# Fitting a nanobody to a charged strand edge

The site on this bacterial flavin reductase like domain-containing protein poses a mixed chemical problem. A strand offers backbone hydrogen bonds, but acidic, basic and hydrophobic side chains lie close together around it, and a binder has to accommodate them all.

Target: MRKNFGPKSWLYPMPVLIIATYNEDKTADAMNAAWGAISQSNHISICVSAGHKTTQNILARKAFTVSMADAAHVVACDYVGVVSGNNEPNKMEKAGFHTTPSEFVDAPVIDELPMTLDCRLVSYDEETGRLVGEIVNVSAKEEVLSENGKIDPQKWQPITFDPVNSTYLVLGEKVGNAFKDGMTLK

Starting nanobody: QVQLAETGGGLVQPGGARTLSCAASESVSSFRVLGWYRQAPGKPRELVAEIKSDGSIKYGDSLKGRFTISRDNAANTVNLQMNNLAPEDTALYYCNALLERSGAIYAYWGQGTQVTVSS

Predicted complex (target, then binder):
């Protein structure tokens, strides 16, 4: 038997994206977004409201970074999503976030978050809130790399958003090999 | 689809001058923002100058007033006059535009034109 819930914006898994930008005075700001995905080769799409400070900063500087939230920083990552930099000028300090300028775009990289996308603005749709960025670089701290230099999510526990229960969950164990396991049915 | 085409790059002696020009496939008066960025190897792409639809202009912090941006509606170009060029100005220079259309803002970039300053 199947239960119907009506129209809901529910999807599993959902990302927890930390978007960092520079304000006009070159101070850093960050927000938390879950409505995002890779939408074409080296492009990311994220829903951000037209009135959000992050949207204003991106339109001014045509740049932003996206970092993946993790279990070690869940409180900080949630905090930047529940307060506005307009209302809390010490937001980044209270989150315990430090930043370094990106080598690729005019945007800050959050030092505490181990994997970051450096993005240039492609477009923003004011009616839908759809932001599209081009990923010009991906970086990761050495502590989250396997011995052969690949990013290993088992080393840093990136988190996913549970929109049904309003919680954060870690990724589980490897359960298969993409592009290979399906070949067993040929 | 908006296209931006840069011209005017090349080899320049230190202390020299050069004008870069960007031709747009749409009227330059229709863009929300038009500008120039540059990227040296191993460095981020940085703002050189931009001009907004209201005529206001912003320059990059490192340029010491040596560069001037202008919009030429008759030629349908946005131009960058560069004076007293130095080796640190060597970079790939990109034309950039923001176009507002049908409720969306689109960013466009040219392919870039190389400016090389050497003695």
């Amino acid at each position: 038997m199947r239960k119907n819930f009506g129209p809901k914006s529910w999807l599993y898994p959902m990302p927890v994206l930390i978007i960092a930008t520079y304000n006009e005075d070159k101070t850093a700001d960050a927000m938390n977004a879950a409505w995002g995905a890779i939408s074409q080769s080296n492009h990311i799409s994220i829903c951000v409201s037209a009135g959000h400070k992050t949207t204003q900063n991106i339109l001014a500087r045509k740049a932003f970074t996206v970092s993946m939230a993790d279990a070690a920083h869940v409180v900080a990552c949630d905090y930047v999503g529940v307060v506005s930099g307009n209302n809390e000028p010490n937001k980044m300090e209270k989150a315990g976030f430090h930043t370094t300028p990106s080598e690729f775009v005019d945007a800050p990289v959050i030092d505490e978050l181990p994997m970051t996308l450096d993005c240039r603005l492609v477009s923003y749709d004011e009616e839908t809130g759809r932001l599209v960025g081009e990923i010009v670089n991906v970086s990761a701290k050495e502590e989250v790399l396997s011995e052969n230099g690949k990013i290993d999510p088992q080393k840093w526990q990136p988190i996913t958003f549970d929109p049904v229960n309003s919680t954060y969950l870690v990724l589980g164990e490897k359960v298969g090999n993409a592009f290979k396991d399906g070949m067993t049915l040929k | 689809q908006v296209q931006l085409a840069e011209t005017g790059g090349g080899l320049v002696q230190p202390g020299g001058a050069r004008t870069l020009s960007c031709a747009a496939s749409e009227s330059v008066s229709s863009f929300r923002v038009l500008g120039w960025y540059r990227q040296a190897p191993g460095k981020p792409r940085e703002l050189v100058a931009e001009i907004k639809s209201d005529g206001s202009i912003k320059y990059g912090d490192s340029l010491k007033g040596r560069f001037t941006i202008s919009r030429d509606n008759a030629a349908n170009t946005v131009n960058l006059q560069m004076n007293n060029l130095a080796p640190e100005d060597t970079a790939l220079y990109y034309c950039n535009a923001l176009l507002e259309r049908s409720g969306a803002i689109y960013a466009y970039w040219g392919q870039g034109t190389q400016v090389t300053v050497s003695s």

Numbering is sequential along each chain and follows no antibody scheme. All structures and outcomes here are computed, and none is confirmed by experiment.

At the start, the binder's CDR3 pairs with the backbone of target Val122, Tyr124 and Glu126, while its CDR2 reaches target Lys62 on a nearby loop. Each variant is built on the incumbent, the best design so far, and compared with it.

## Glutamate 100 to lysine

Binder Glu100, in CDR3, sits near the like-charged target Glu126. The predicted effect of the mutation is strongly positive, and the variant becomes the incumbent. Lys100 forms a salt bridge with Glu126, and binder Ile105 now also rests against that residue. Turning repulsion into attraction probably explains the gain.

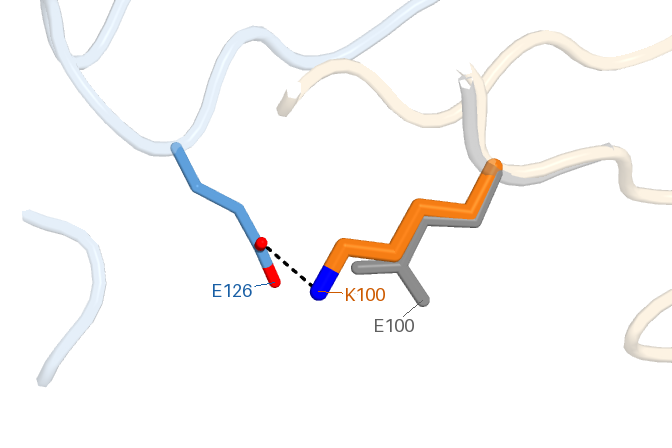
Glutamate 100 to lysine beside target Glu126, with the old side chain gray, the new one orange and target residues blue. Each close-up shows one of several predicted models, with close polar atoms joined by dashes; some don't hold up in repeat predictions, and the text doesn't count them.

## Glycine 103 to serine

Binder Gly103, in CDR3, makes a backbone hydrogen bond with target Glu126. The variant ranks far better and takes over as incumbent. Ser103 keeps that bond, adds one to target Asp125 and contacts Glu127. A small hydroxyl side chain seems well suited to this acidic patch, and serine may also steady the loop.

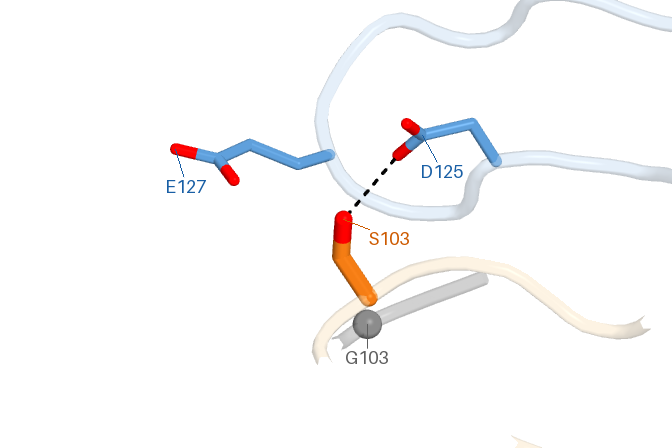
Glycine 103 to serine, with target Asp125 and Glu127.

## Lysine 58 to arginine, serine 103 to glycine, alanine 104 to glycine

Binder Lys58, in CDR2, grazes target Glu24. In CDR3, Ser103 engages the acidic patch and Ala104 lies against target Asp125. This variant ranks far worse. Arg58 bonds to the backbone of target Ala60 but approaches the positive Lys62, and both glycines barely reach the target. The mutations are not separated here, though undoing the helpful serine likely contributes.

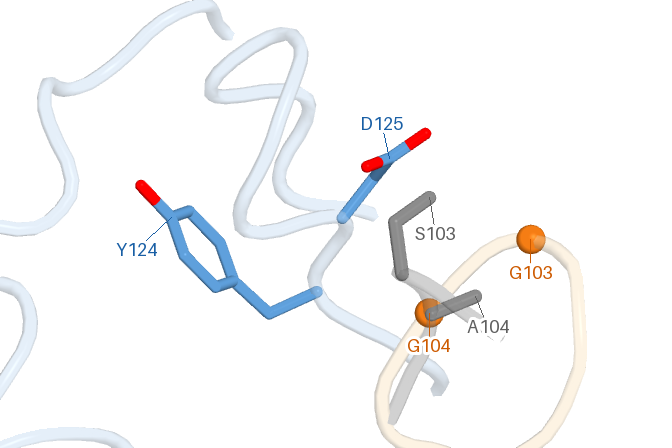
Serine 103 and alanine 104 to glycine near target Tyr124 and Asp125, with the old binder laid onto the new pose.

## Leucine 98 to asparagine

Binder Leu98, in CDR3, leans on target Lys62. The predicted effect is strongly negative. Asn98 only brushes target Leu59 and Lys62, although binder Asn96 gains a hydrogen bond to the lysine. Leucine probably covers the hydrocarbon part of Lys62 in a way a polar amide cannot.

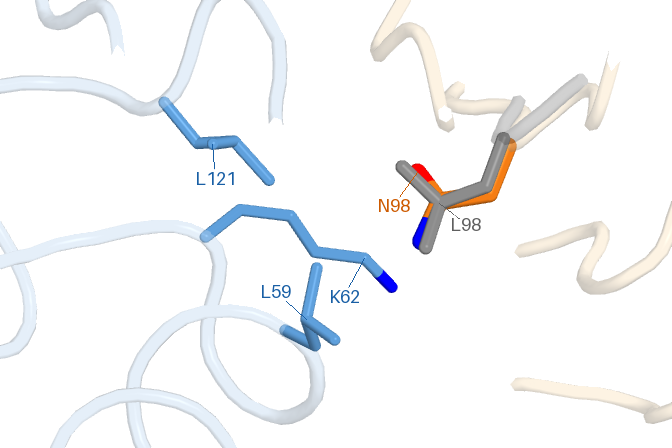
Leucine 98 to asparagine, with target Leu59, Lys62 and Leu121.

## Alanine 107 to asparagine

Binder Ala107, in CDR3, touches target Leu121 and pairs with the Val122 backbone. The ranking is essentially unchanged, so the incumbent stays. Asn107 keeps both interactions, contacts Lys62 and hydrogen bonds to the Leu121 backbone. The cost of taking water from the amide may offset these additions.

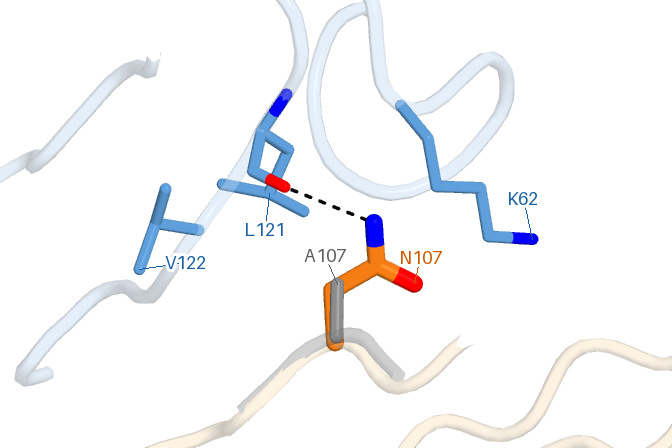
Alanine 107 to asparagine, with target Lys62, Leu121 and Val122.

## Asparagine 96 to arginine

Binder Asn96, at the base of CDR3, has only glancing contact with target Lys62. With arginine the design ranks far worse, and no reliable pose emerges. A long cation beside Lys62 could bring both crowding and repulsion.

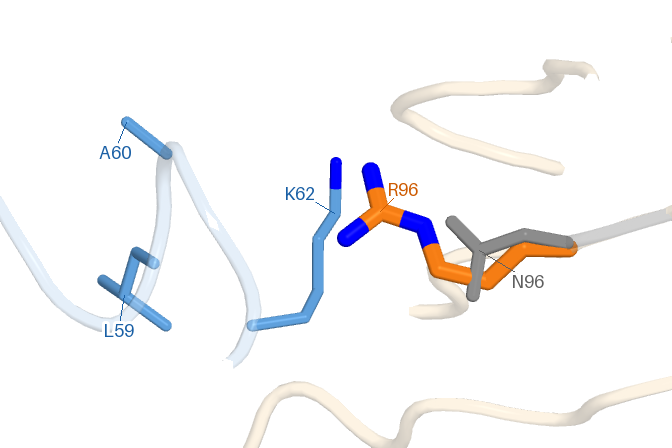
Asparagine 96 to arginine, laid onto the earlier pose near target Leu59, Ala60 and Lys62.

## Serine 103 to asparagine

Binder Ser103 hydrogen bonds to target Asp125 and the Glu126 backbone, and touches Glu127. Here the predicted effect is negative. Asn103 retains the backbone bond but trades the bond to Asp125 for one to Glu127, suggesting that serine's shorter reach fits better.

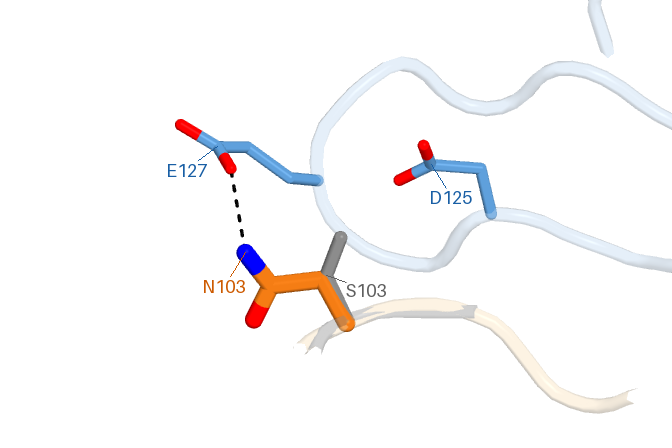
Serine 103 to asparagine, with target Asp125 and Glu127.

## Serine 103 to methionine

The mutation again replaces the binder hydroxyl that bonds to target Asp125. The variant ranks far worse and yields no dependable pose. Methionine is longer and has no side-chain donor, which plausibly makes it a poor neighbor for carboxylates.

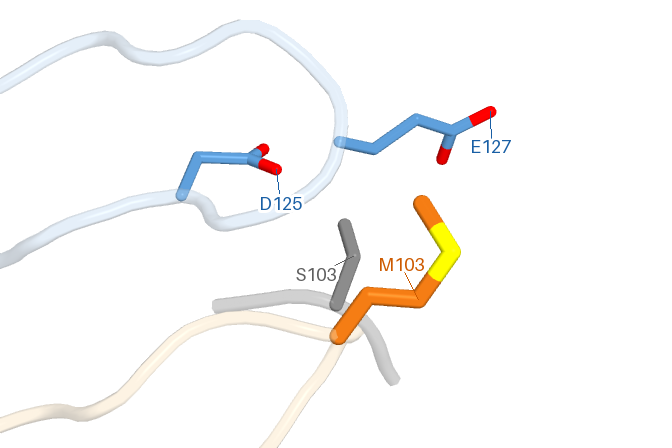
Serine 103 to methionine, laid onto the earlier pose near target Asp125 and Glu127.

## Glutamate 50 to leucine, lysine 100 to alanine, alanine 107 to tyrosine

Binder Glu50, in CDR2, and Lys100 form salt bridges with target Lys62 and Glu126 respectively, while Ala107 sits against target Leu121. Together the mutations have a strongly negative predicted effect, and the pose becomes uncertain. Losing the bridges and adding a bulky ring could each hurt, but their shares are unknown.

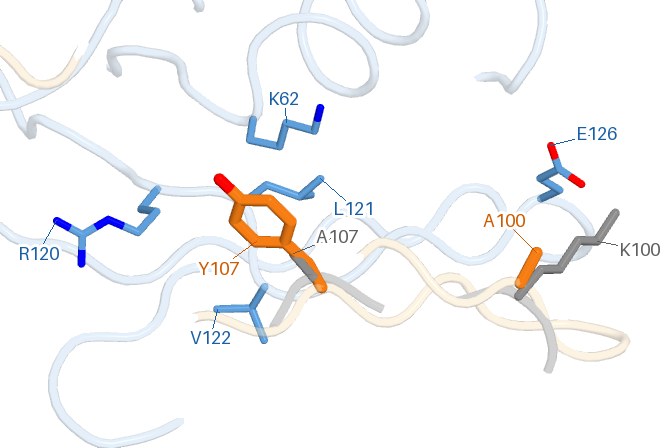
Alanine 107 to tyrosine and lysine 100 to alanine, laid onto the earlier pose near target Lys62, Leu121, Val122 and Glu126.

## Glutamate 50 to glutamine

Binder Glu50 pairs its charge with target Lys62. The glutamine variant ranks far worse. Gln50 still hydrogen bonds to the lysine, and binder Tyr37 gains packing against it. Since the two side chains are nearly the same shape, the charge itself appears to matter.

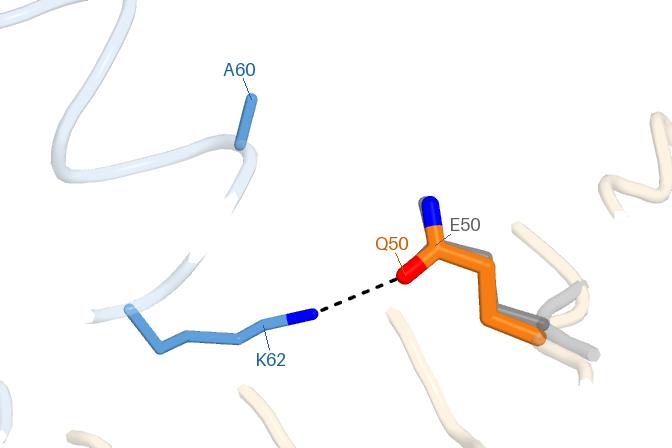
Glutamate 50 to glutamine, with target Ala60 and Lys62.

## Alanine 104 to threonine

Binder Ala104 rests on target Asp125. The predicted effect is neutral, and the mutation is not kept. Thr104 preserves the contact and adds a hydrogen bond to Asp125, which may merely replace one with water.

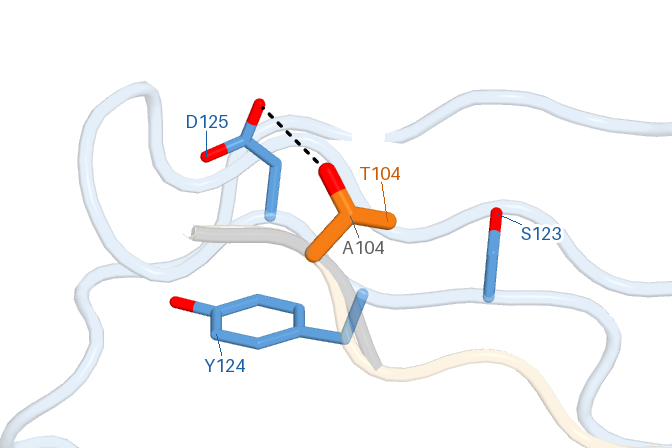
Alanine 104 to threonine, with target Ser123, Tyr124 and Asp125.

## Alanine 107 to phenylalanine

Binder Ala107 places a methyl group against target Leu121 and bonds to the Val122 backbone. Phenylalanine ranks far worse. It keeps those contacts and reaches target Leu59 and Lys62, but binder Tyr37 and Leu98 lose their hold on Lys62, and binder Arg32 loses a salt bridge with target Glu126. The ring seems to make room by disturbing the wider interface.

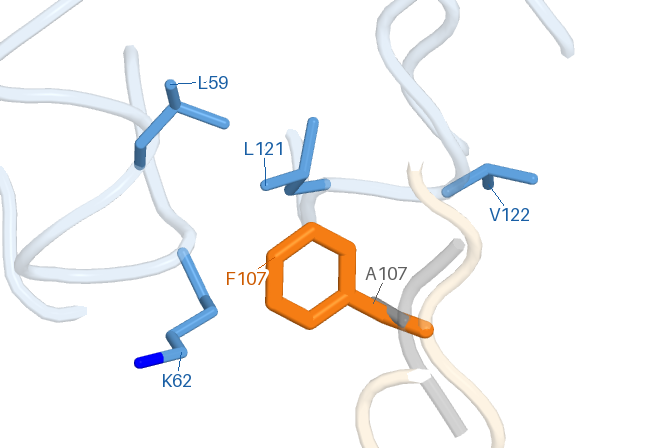
Alanine 107 to phenylalanine, with target Leu59, Lys62, Leu121 and Val122.

## Leucine 99 to valine, alanine 104 to isoleucine, alanine 107 to asparagine

In the binder's CDR3, Leu99 has no lasting target contact, Ala104 touches target Asp125 and Ala107 touches target Leu121. The combination ranks better and becomes the incumbent. Val99 stays clear of the target, Ile104 lies on Asp125, and Asn107 again adds contact with Lys62 and a bond to the Leu121 backbone. Asparagine alone was neutral, so no single mutation can be credited. The β-branched valine and isoleucine might favor an extended loop.

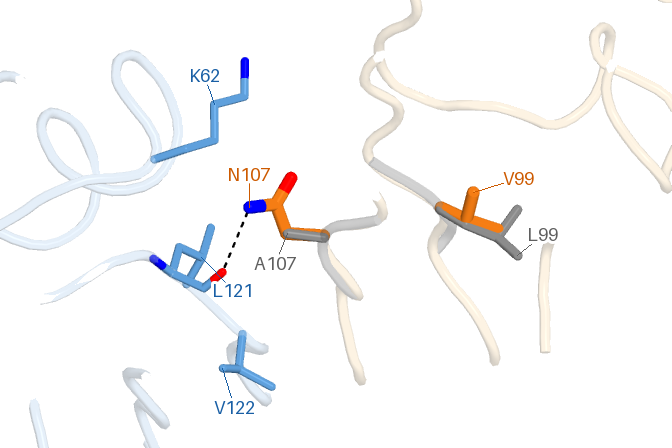
Alanine 107 to asparagine and leucine 99 to valine, with target Lys62, Leu121 and Val122.

## Serine 53 to lysine

Binder Ser53, in CDR2, makes no consistent contact with the target. The variant ranks about level and is set aside. Lys53 finds no partner either, probably leaving its charge in solvent.

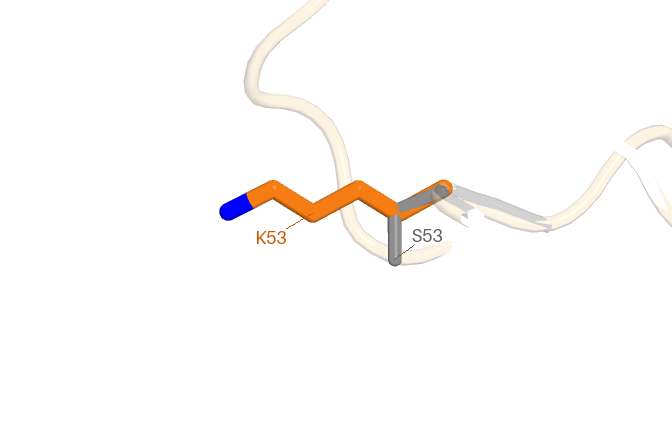
Serine 53 to lysine, with no target residue close enough to draw.

## Lysine 52 to phenylalanine

Binder Lys52, also in CDR2, has no stable target contact. The predicted effect is negligible, and the incumbent stands. Phe52 likewise stays off the target, which likely explains the indifference.

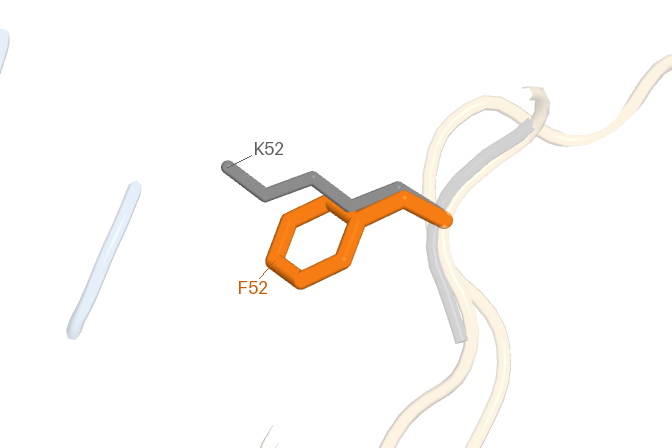
Lysine 52 to phenylalanine, with no target residue within drawing range.

## The resulting design

The best design carries Val99, Lys100, Ser103, Ile104 and Asn107. It ranks far better than the start, and its interface is predicted with confidence.

Final nanobody: QVQLAETGGGLVQPGGARTLSCAASESVSSFRVLGWYRQAPGKPRELVAEIKSDGSIKYGDSLKGRFTISRDNAANTVNLQMNNLAPEDTALYYCNALVKRSSIIYNYWGQGTQVTVSS

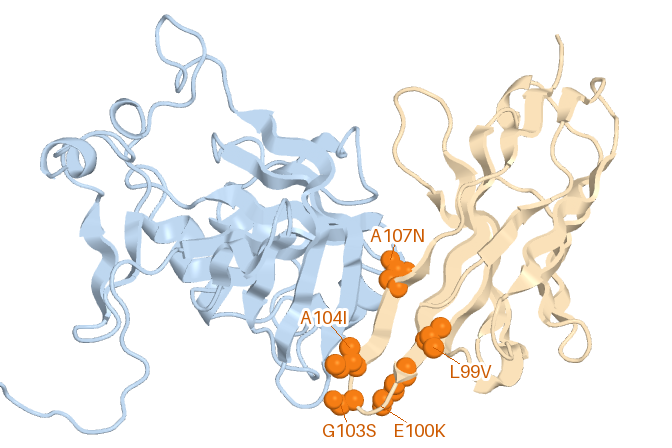
The whole final complex, with the target pale blue, the binder pale orange and the mutated side chains as orange spheres.

## What this target wants

The predictions favor a CDR3 that pairs through binder positions 103, 105 and 107 with the backbone of target Glu126, Tyr124 and Val122. At the acidic end, they favor a positive side chain at binder position 100, joining Arg32 against target Glu126, and a small hydroxyl at 103 for target Asp125. Around target Lys62, they favor a true negative charge at binder position 50 and hydrophobic cover from Leu98, with binder Tyr37 supplying a hydrogen bond.

Binder position 104 accepts alanine, threonine or, in combination, isoleucine, and 107 accepts alanine or asparagine. The tested changes at 52 and 53 make little difference. The models argue against an acid at 100, a neutral replacement at 50, arginine at 96, asparagine at 98, glycine or larger side chains at 103, and an aromatic ring at 107. An added contact does not by itself improve predicted binding, especially when it displaces an existing one.